Designing a minibinder against an SCP2 sterol-binding domain

The starting design was a 66-residue minibinder with three helices, set against a largely hydrophobic face of an SCP2 sterol-binding domain-containing protein from a Clostridia bacterium. All structures and effects described here came from computer prediction, and none was measured.

Target sequence: MSFPFKNDRDQAKDFLYGYILTALADPEASAGWRQLNGEIGIKVTDLDIGFTLQCSPDKVEASHGYPEKPETGLLLSSDTFHKLFTGKGNPMIEFAMGRIKTAGDMGAVLKIVGFLPQNVKVYQQYLSDKGLA

Starting binder sequence: DEEEEEEEPAAFFKRVANMDPKSKYTFLIFLLDAFYEEIEENGGEPPSPEIYKLMEYAIDALKELA

Here is the predicted structure of the unmutated complex.
């Protein structure tokens, strides 16, 4: 299953950022991210789109742009993102196969592998609400 | 430029190998769970060639991690 907005970077950016904000507002989806305490960069490499998450127990703040030297960086294609967040991929496999590149802290990566499946339900609902699933 | 010299599973496991023992075993547990889920999802059919290749790397990496 491929990411639906591969031919429109601005639409893809708005879609993905909207999802991020939705997930961060959901108690279950945001729980793991709030435990990271730090900066996470996310780069969608085929579309050259980036986001920053500032994680703390009280909240996770999202912004546009991938940091130049993030404490933890996750780099993946739009198709890999879509596969993971629709529940059709296993994060451990995707990391091990290099479909998610990592920069910085492997400790954070370990935690993300453990909680990433908690983000799937919100993404599936987000797709459904937009008529894409 | 030179070709990519190291396959991604090998590079990933080298980064894991630099972690503390608890983290190494936690990654291993996650990996084994992922293999089991792949096989279960496929109804016991052999996993894809990529998963077989990853299993070979994981076995080799386990000998290095342990």
């Amino acid at each position: 299953m491929s990411f639906p907005f591969k031919n429109d970077r601005d639409q893809a950016k708005d879609f993905l950022y909207g999802y991020i904000l939705t997930a961060l507002a959901d108690p279950e989806a945001s729980a793991g991210w709030r435990q990271l305490n730090g900066e996470i960069g996310i780069k969608v490499t085929d579309l050259d789109i980036g986001f920053t998450l500032q994680c703390s127990p009280d909240k996770v703040e999202a912004s546009h742009g991938y940091p130049e030297k993030p404490e933890t960086g996750l780099l993946l294609s739009s198709d890999t993102f879509h596969k993971l967040f629709t529940g059709k991929g296993n994060p451990m496999i995707e990391f091990a196969m290099g479909r998610i590149k990592t920069a910085g802290d492997m400790g954070a990566v370990l935690k993300i592998v453990g909680f990433l499946p908690q983000n799937v339900k919100v993404y599936q609902q987000y797709l459904s609400d937009k008529g894409l699933a | 430029d030179e070709e990519e010299e190291e396959e991604e599973p090998a590079a990933f496991f080298k980064r894991v190998a630099n972690m503390d023992p608890k983290s190494k075993y936690t990654f291993l547990i996650f990996l084994l769970d992922a293999f089991y889920e792949e096989i279960e999802e496929n109804g016991g059919e052999p996993p894809s060639p990529e998963i077989y290749k990853l299993m070979e790397y994981a076995i080799d990496a386990l000998k290095e991690l342990a």

The site spanned two helical stretches of the target, M92 to M97 and M106 to G114. From the binder's first helix, F12 lay against target M92, F95, A96 and M106. The second helix laid F27, F30 and L31 around target M92, with the two rings also reaching L110. The third brought I51 and L54 to target I93. Around this core, binder E8 and E50 formed salt bridges with target K101 and R99, and binder E37 made a hydrogen bond to target N90. Changes are numbered by binder position, and each step was made from, and compared with, the best design so far.

The first step, M to H at position 19, was predicted to impair binding severely. M19 sat in a binder loop and rested on target M106, whereas the variant could not be placed reliably on the target. A rigid, polar ring may be a poor substitute for a flexible chain beside another methionine. M19 stayed.

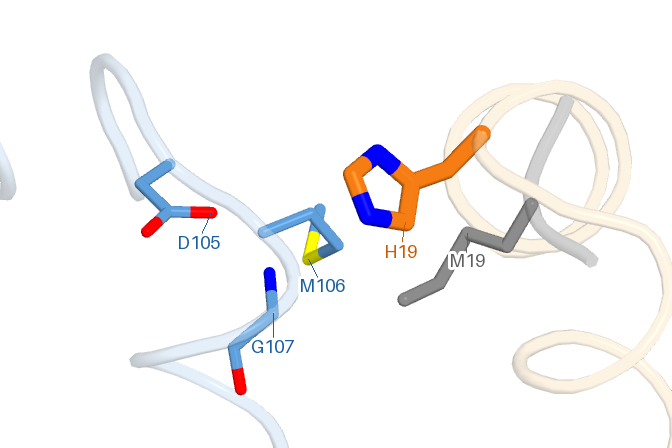
M to H at position 19 near target D105, M106 and G107, with the old side chain gray, the new one orange and target residues blue. The close-ups each come from a single predicted structure, whose polar contacts are dashed; the description keeps to bonds found in a majority of the models.

Changing F to A at position 12 was predicted to be very harmful. The phenylalanine had covered target M92, F95, A96 and M106, but alanine only grazed the last three. Contacts shifted elsewhere too, with binder F27 leaving target M106 and meeting F95. A methyl group probably left too much of this nonpolar patch uncovered, and F12 was retained.

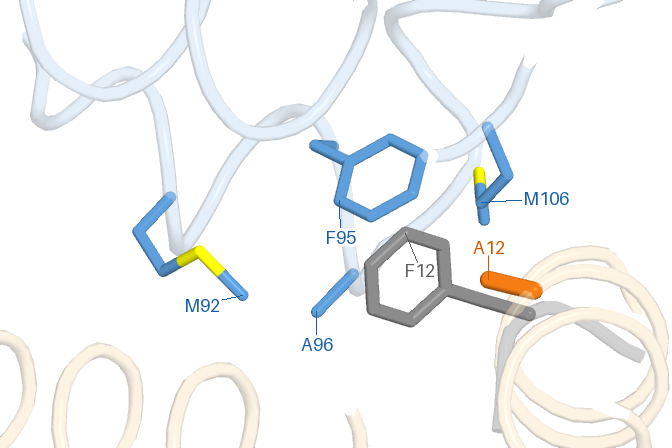
F to A at position 12, with target M92, F95, A96 and M106.

Next came V to M at position 16, which was predicted to improve binding. Both side chains, in the first helix, made only glancing contact with target M106, so the contacts did not explain the gain. Methionine does favor helices more than valine, which may have mattered. This became the best design so far.

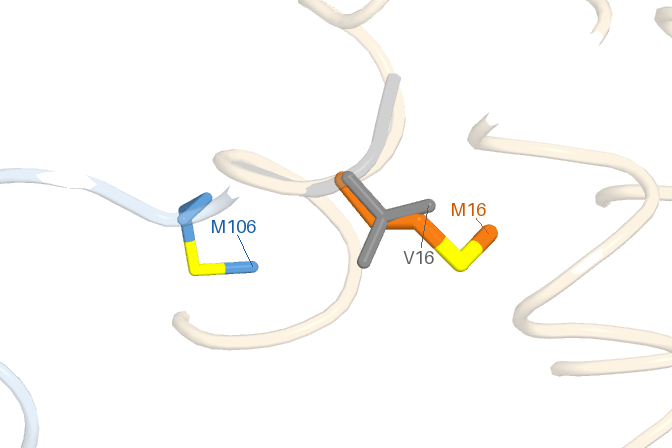
V to M at position 16, with target M106.

One step combined L to F at position 31, E to K at position 50 and L to H at position 54, and was predicted to weaken binding greatly. No dependable arrangement of the complex emerged. L31 had touched target M92, E50 had paired with target R99, and L54 had covered target I93, A96 and M97. Extra bulk, a reversed charge and a polar ring on a greasy surface were all possible causes. None of the changes was kept.

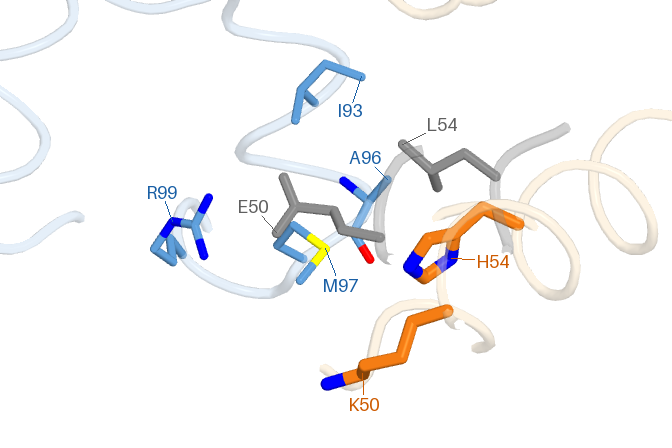
L to H at position 54 and E to K at position 50, with target I93, A96, M97 and R99.

With F to I at position 27, binding was predicted to weaken. The ring had reached from the second helix to target M92, M106, V109 and L110. Isoleucine held on to M92 and L110 but fell short of the others, suggesting that in these surroundings the lost coverage mattered. The change was set aside.

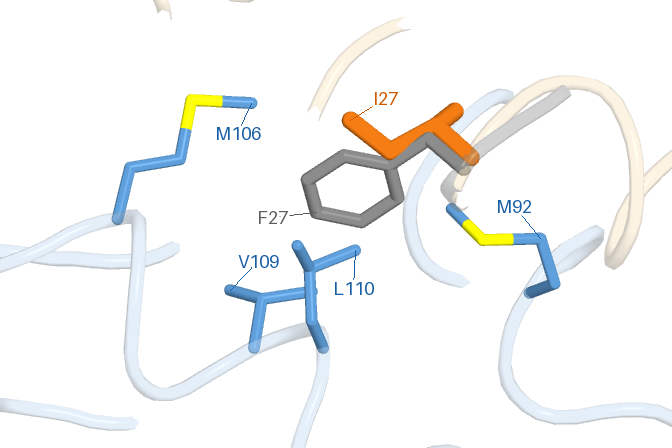
F to I at position 27, with target M92, M106, V109 and L110.

One helical turn along, F to M at position 30 was predicted to impair binding strongly. Phenylalanine had spanned target M92, L110, V113 and G114, while methionine met only M92 and V113. A flat ring can lie close over a glycine, and the slimmer chain apparently covered less of that helix here. The best design so far was unchanged.

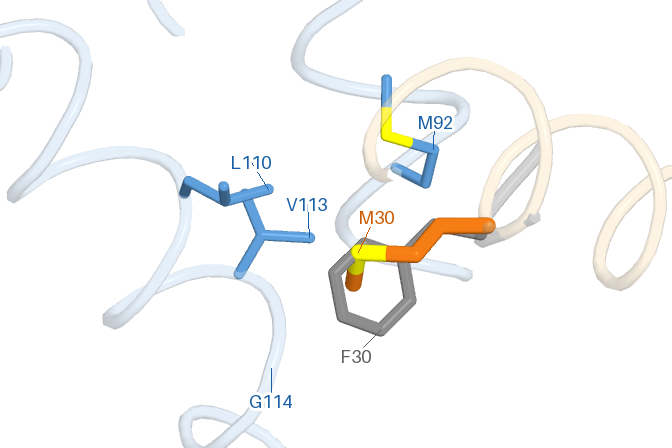
F to M at position 30, with target M92, L110, V113 and G114.

A change of E to K at position 64, late in the third helix, was predicted to be harmful. Neither residue had a lasting contact with the target. Binder E8 slipped away from target M97 and G98, but the contacts offered no clear link to so distant a change. E64 remained.

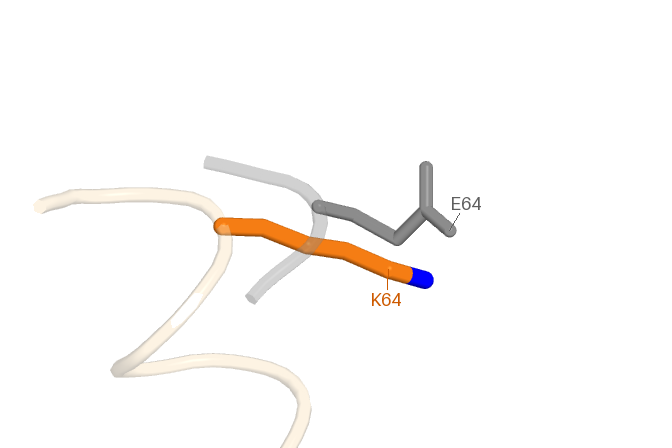
E to K at position 64, with no target residue close enough to draw.

Together, F to N at position 30, E to R at position 37 and L to F at position 54 were predicted to do great harm to binding. The binder's placement became uncertain. Asparagine put a small polar group where a ring had met target M92 and L110, arginine replaced the hydrogen-bond partner of target N90, and phenylalanine added bulk where leucine had met target A96. Any of these could have contributed, and all were dropped.

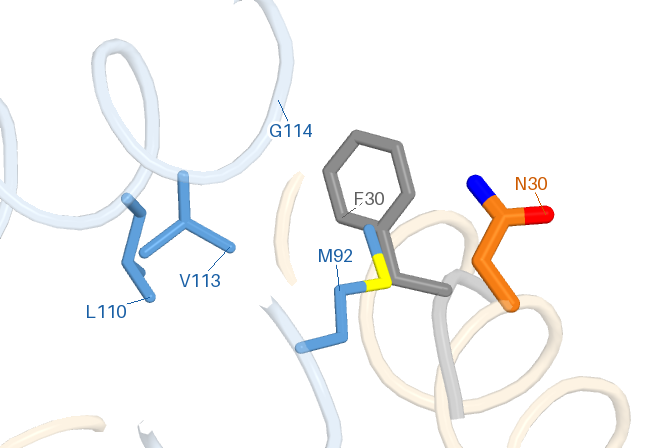
F to N at position 30, with target M92, L110, V113 and G114.

The next step joined S to M at position 23, F to I at position 27 and F to M at position 30, and was predicted to strengthen binding. Serine had only brushed target L110, but M23 lay against both L110 and M106. I27 again met target M92 and L110, and M30 now reached L110 as well as M92 and V113. Binder A34 gained target M92, while binder F12 lost M92 and M106, and binder R15 lost its hydrogen bond to the backbone of target T102.

The changes at positions 27 and 30 had each been unfavorable alone, so their effects depended on context. Perhaps M23 covered what I27 gave up at target M106, and the slimmer side chains let the helix settle differently. M23 was never tested alone, so the credit belonged to the set, which was carried forward.

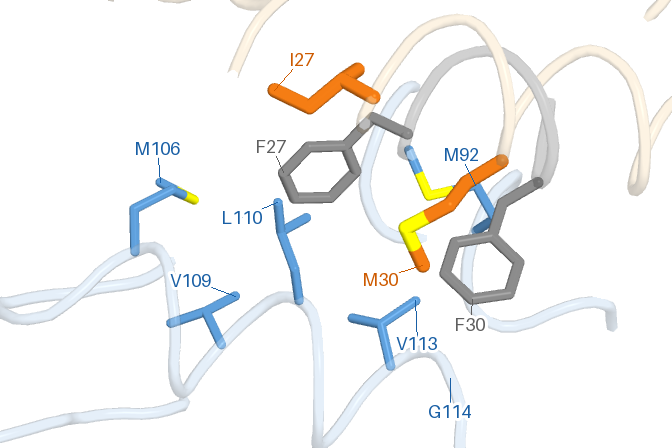
F to M at position 30 and F to I at position 27, with target M92, M106, V109, L110, V113 and G114.

Combining F to M at position 35, E to R at position 50 and I to V at position 51 was predicted to weaken binding sharply. F35 and I51 had both pressed against target I93, which their replacements hardly reached. E50 had paired with target R99 despite lying near the like-charged E94. R50 paired with E94 instead, but came close to the target's positive K83 and R99. Binder E8 also lost its salt bridge. Thinner packing and charge repulsion may both have counted, and the set was discarded.

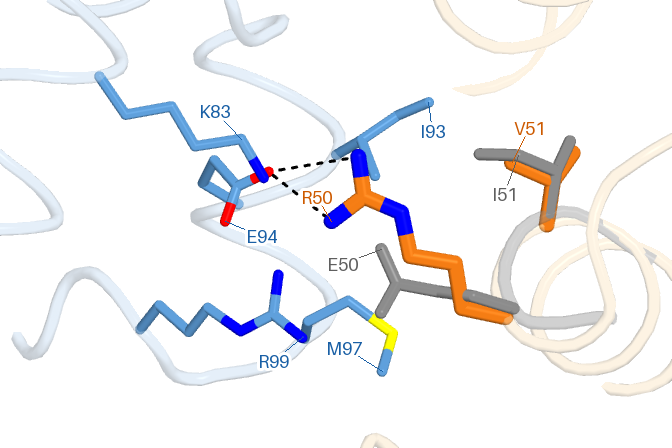
E to R at position 50 and I to V at position 51, with target K83, I93, E94, M97 and R99.

In the binder's acidic opening loop, E to V at position 5 was predicted to impair binding. Neither side chain engaged the target consistently. Binder E50 no longer sat near target E94, which should if anything have eased repulsion, so the contacts left this result unexplained. E5 was kept.

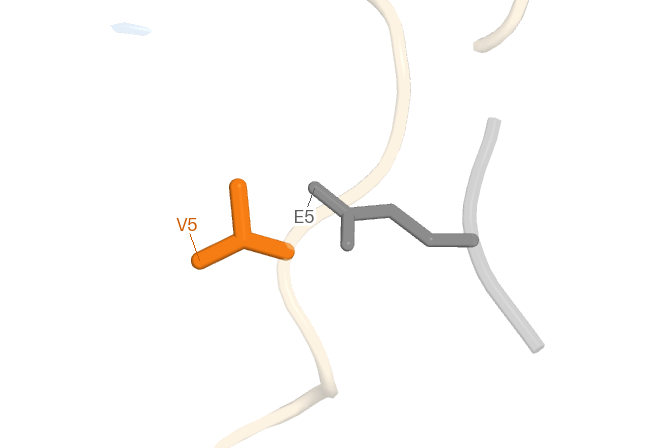
E to V at position 5, with the old binder laid onto the new pose and no target residue close enough to draw.

Three changes in the second helix, P to V at position 21, T to R at position 26 and E to R at position 41, were together predicted to be helpful. Position 21 stayed clear of the target. R26 lay on target L110 as threonine had, plausibly through the nonpolar stem of its side chain. R41 lightly met target G87 and K88, where glutamate had made no regular contact. These small differences did not single out a cause. All three entered the best design so far.

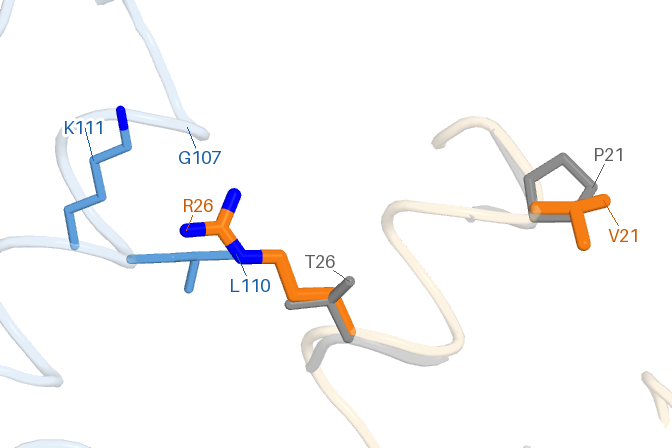
T to R at position 26 and P to V at position 21, with target G107, L110 and K111.

For A to S at position 34, binding was predicted to stay about the same. Alanine had touched target M92 and I93. Serine kept I93, gave up M92 and made a hydrogen bond to target N90, so a polar gain may have offset a nonpolar loss. A34 stayed in place.

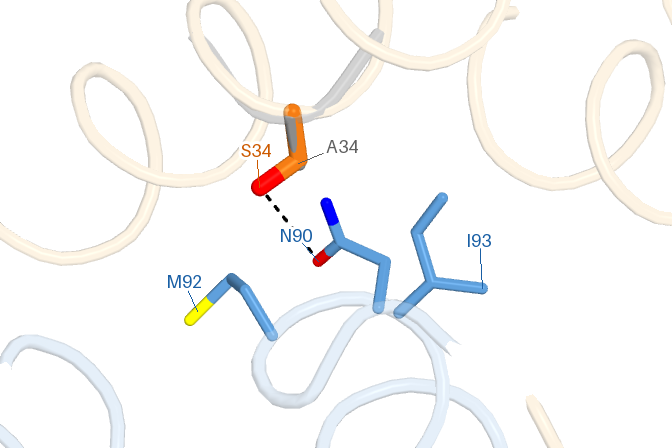
A to S at position 34, with target N90, M92 and I93.

A step with P to V at position 9, R to L at position 26 and I to V at position 51 was predicted to be harmless, though no help. V9 preserved proline's contact with target M97, and L26 preserved arginine's with target L110, while V51 drew back from target I93. Binder E8 lost target M97 and G98, and binder E5 gained a salt bridge to target R99. These positions seemed to allow some variety, but the set was not adopted.

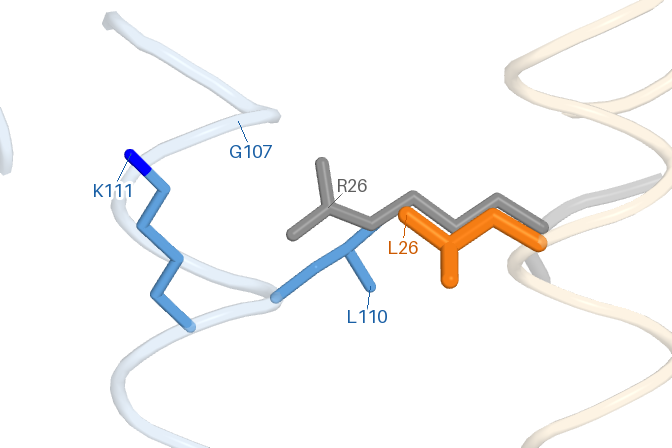
R to L at position 26, with target G107, L110 and K111.

Binding was predicted to weaken with E to K at position 8, R to A at position 41 and E to D at position 50. K8 lost the salt bridge to target K101, and A41 no longer reached the target's G87 and K88 loop. D50 kept its negative charge but lost the bridge to target R99, probably for want of length. Binder R15 gained a hydrogen bond to target T102, and binder I27 lost target M92. The missing charge pairs were a plausible cause, and the changes were left behind.

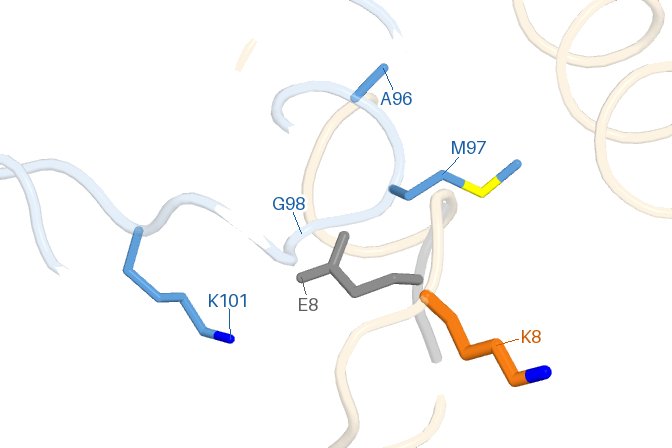
E to K at position 8, with target A96, M97, G98 and K101.

The combination of M to W at position 19, M to L at position 30 and E to D at position 50 was predicted to be highly harmful. Tryptophan still touched target M106. Leucine kept only target M92, losing methionine's reach to L110 and V113, and D50 again failed to pair with target R99. Reduced reach at positions 30 and 50 could explain the result, though the bulk of W19 could not be ruled out. Nothing was carried forward.

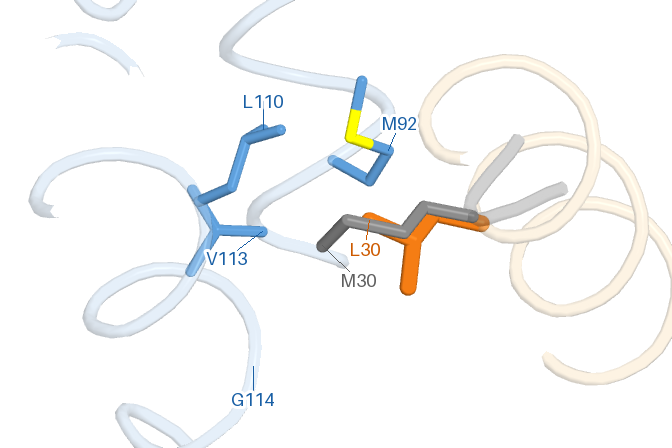
M to L at position 30, with target M92, L110, V113 and G114.

Making L to Y at position 31, E to D at position 38 and E to R at position 50 was predicted to impair binding badly. The complex had no trustworthy structure. Tyrosine brought bulk and a hydroxyl to the position facing target M92, aspartate shortened a side chain that had leaned on target I93, and arginine replaced the acidic partner of target R99. Their effects could not be separated, and the best design so far stood.

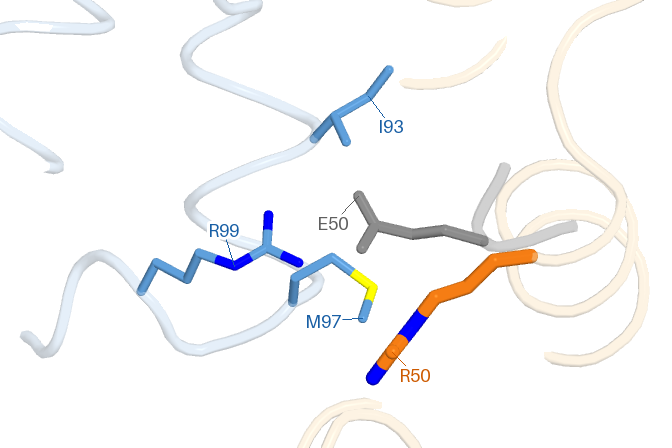
E to R at position 50, with the variant laid onto the earlier design's pose beside target I93, M97 and R99.

Changing E to Q at position 8, L to A at position 31 and I to V at position 51 was predicted to weaken binding drastically. Again the binder's position was unresolved. Glutamine removed the charge that had paired with target K101, while alanine and valine trimmed the side chains facing target M92 and I93. V51 had been tolerated in another combination, which cast more suspicion on the other two without proving either responsible. The set was rejected.

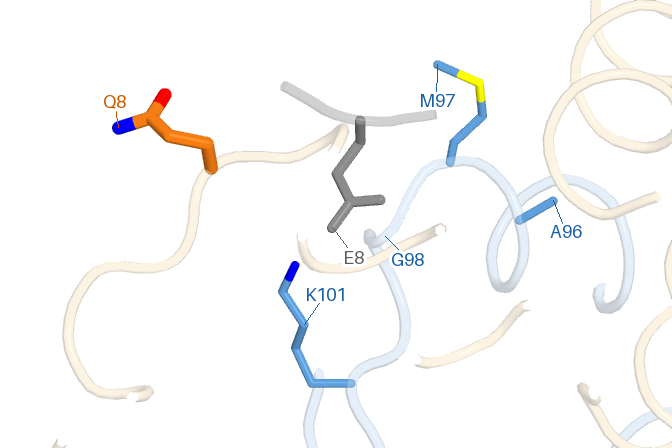
E to Q at position 8, with the variant laid onto the earlier design's pose beside target A96, M97, G98 and K101.

The best design overall was the one completed by the changes to V21, R26 and R41, and it also carried M16, M23, I27 and M30. It was predicted to bind much better than the start, and its interface was modelled with confidence.

Final binder sequence: DEEEEEEEPAAFFKRMANMDVKMKYRILIMLLDAFYEEIERNGGEPPSPEIYKLMEYAIDALKELA

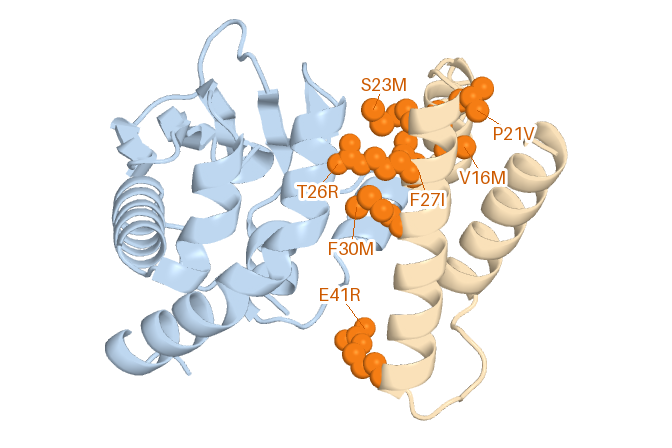
The whole final complex, with the target pale blue, the binder pale orange and side chains that differ from the start as orange spheres.

The predictions favored broad nonpolar coverage of this target. That meant a large side chain at binder position 12 over target F95 and A96, methionine at 19 against target M106, and the combination of M23, I27 and M30 across target M92, M106, L110 and V113. They also favored keeping L31 by target M92 and L54 by target I93, A96 and M97, although those leucines were only changed alongside other residues. Binder positions 9, 26, 34 and 51 appeared more forgiving.

At the rim, the predictions favored glutamates at binder positions 8 and 50, facing target K101 and R99, again on evidence from combined changes. They argued against removing those charges or shortening E50, against histidine at 19 or alanine at 12, and against slimming the ring at 27 or 30 without accompanying changes nearby.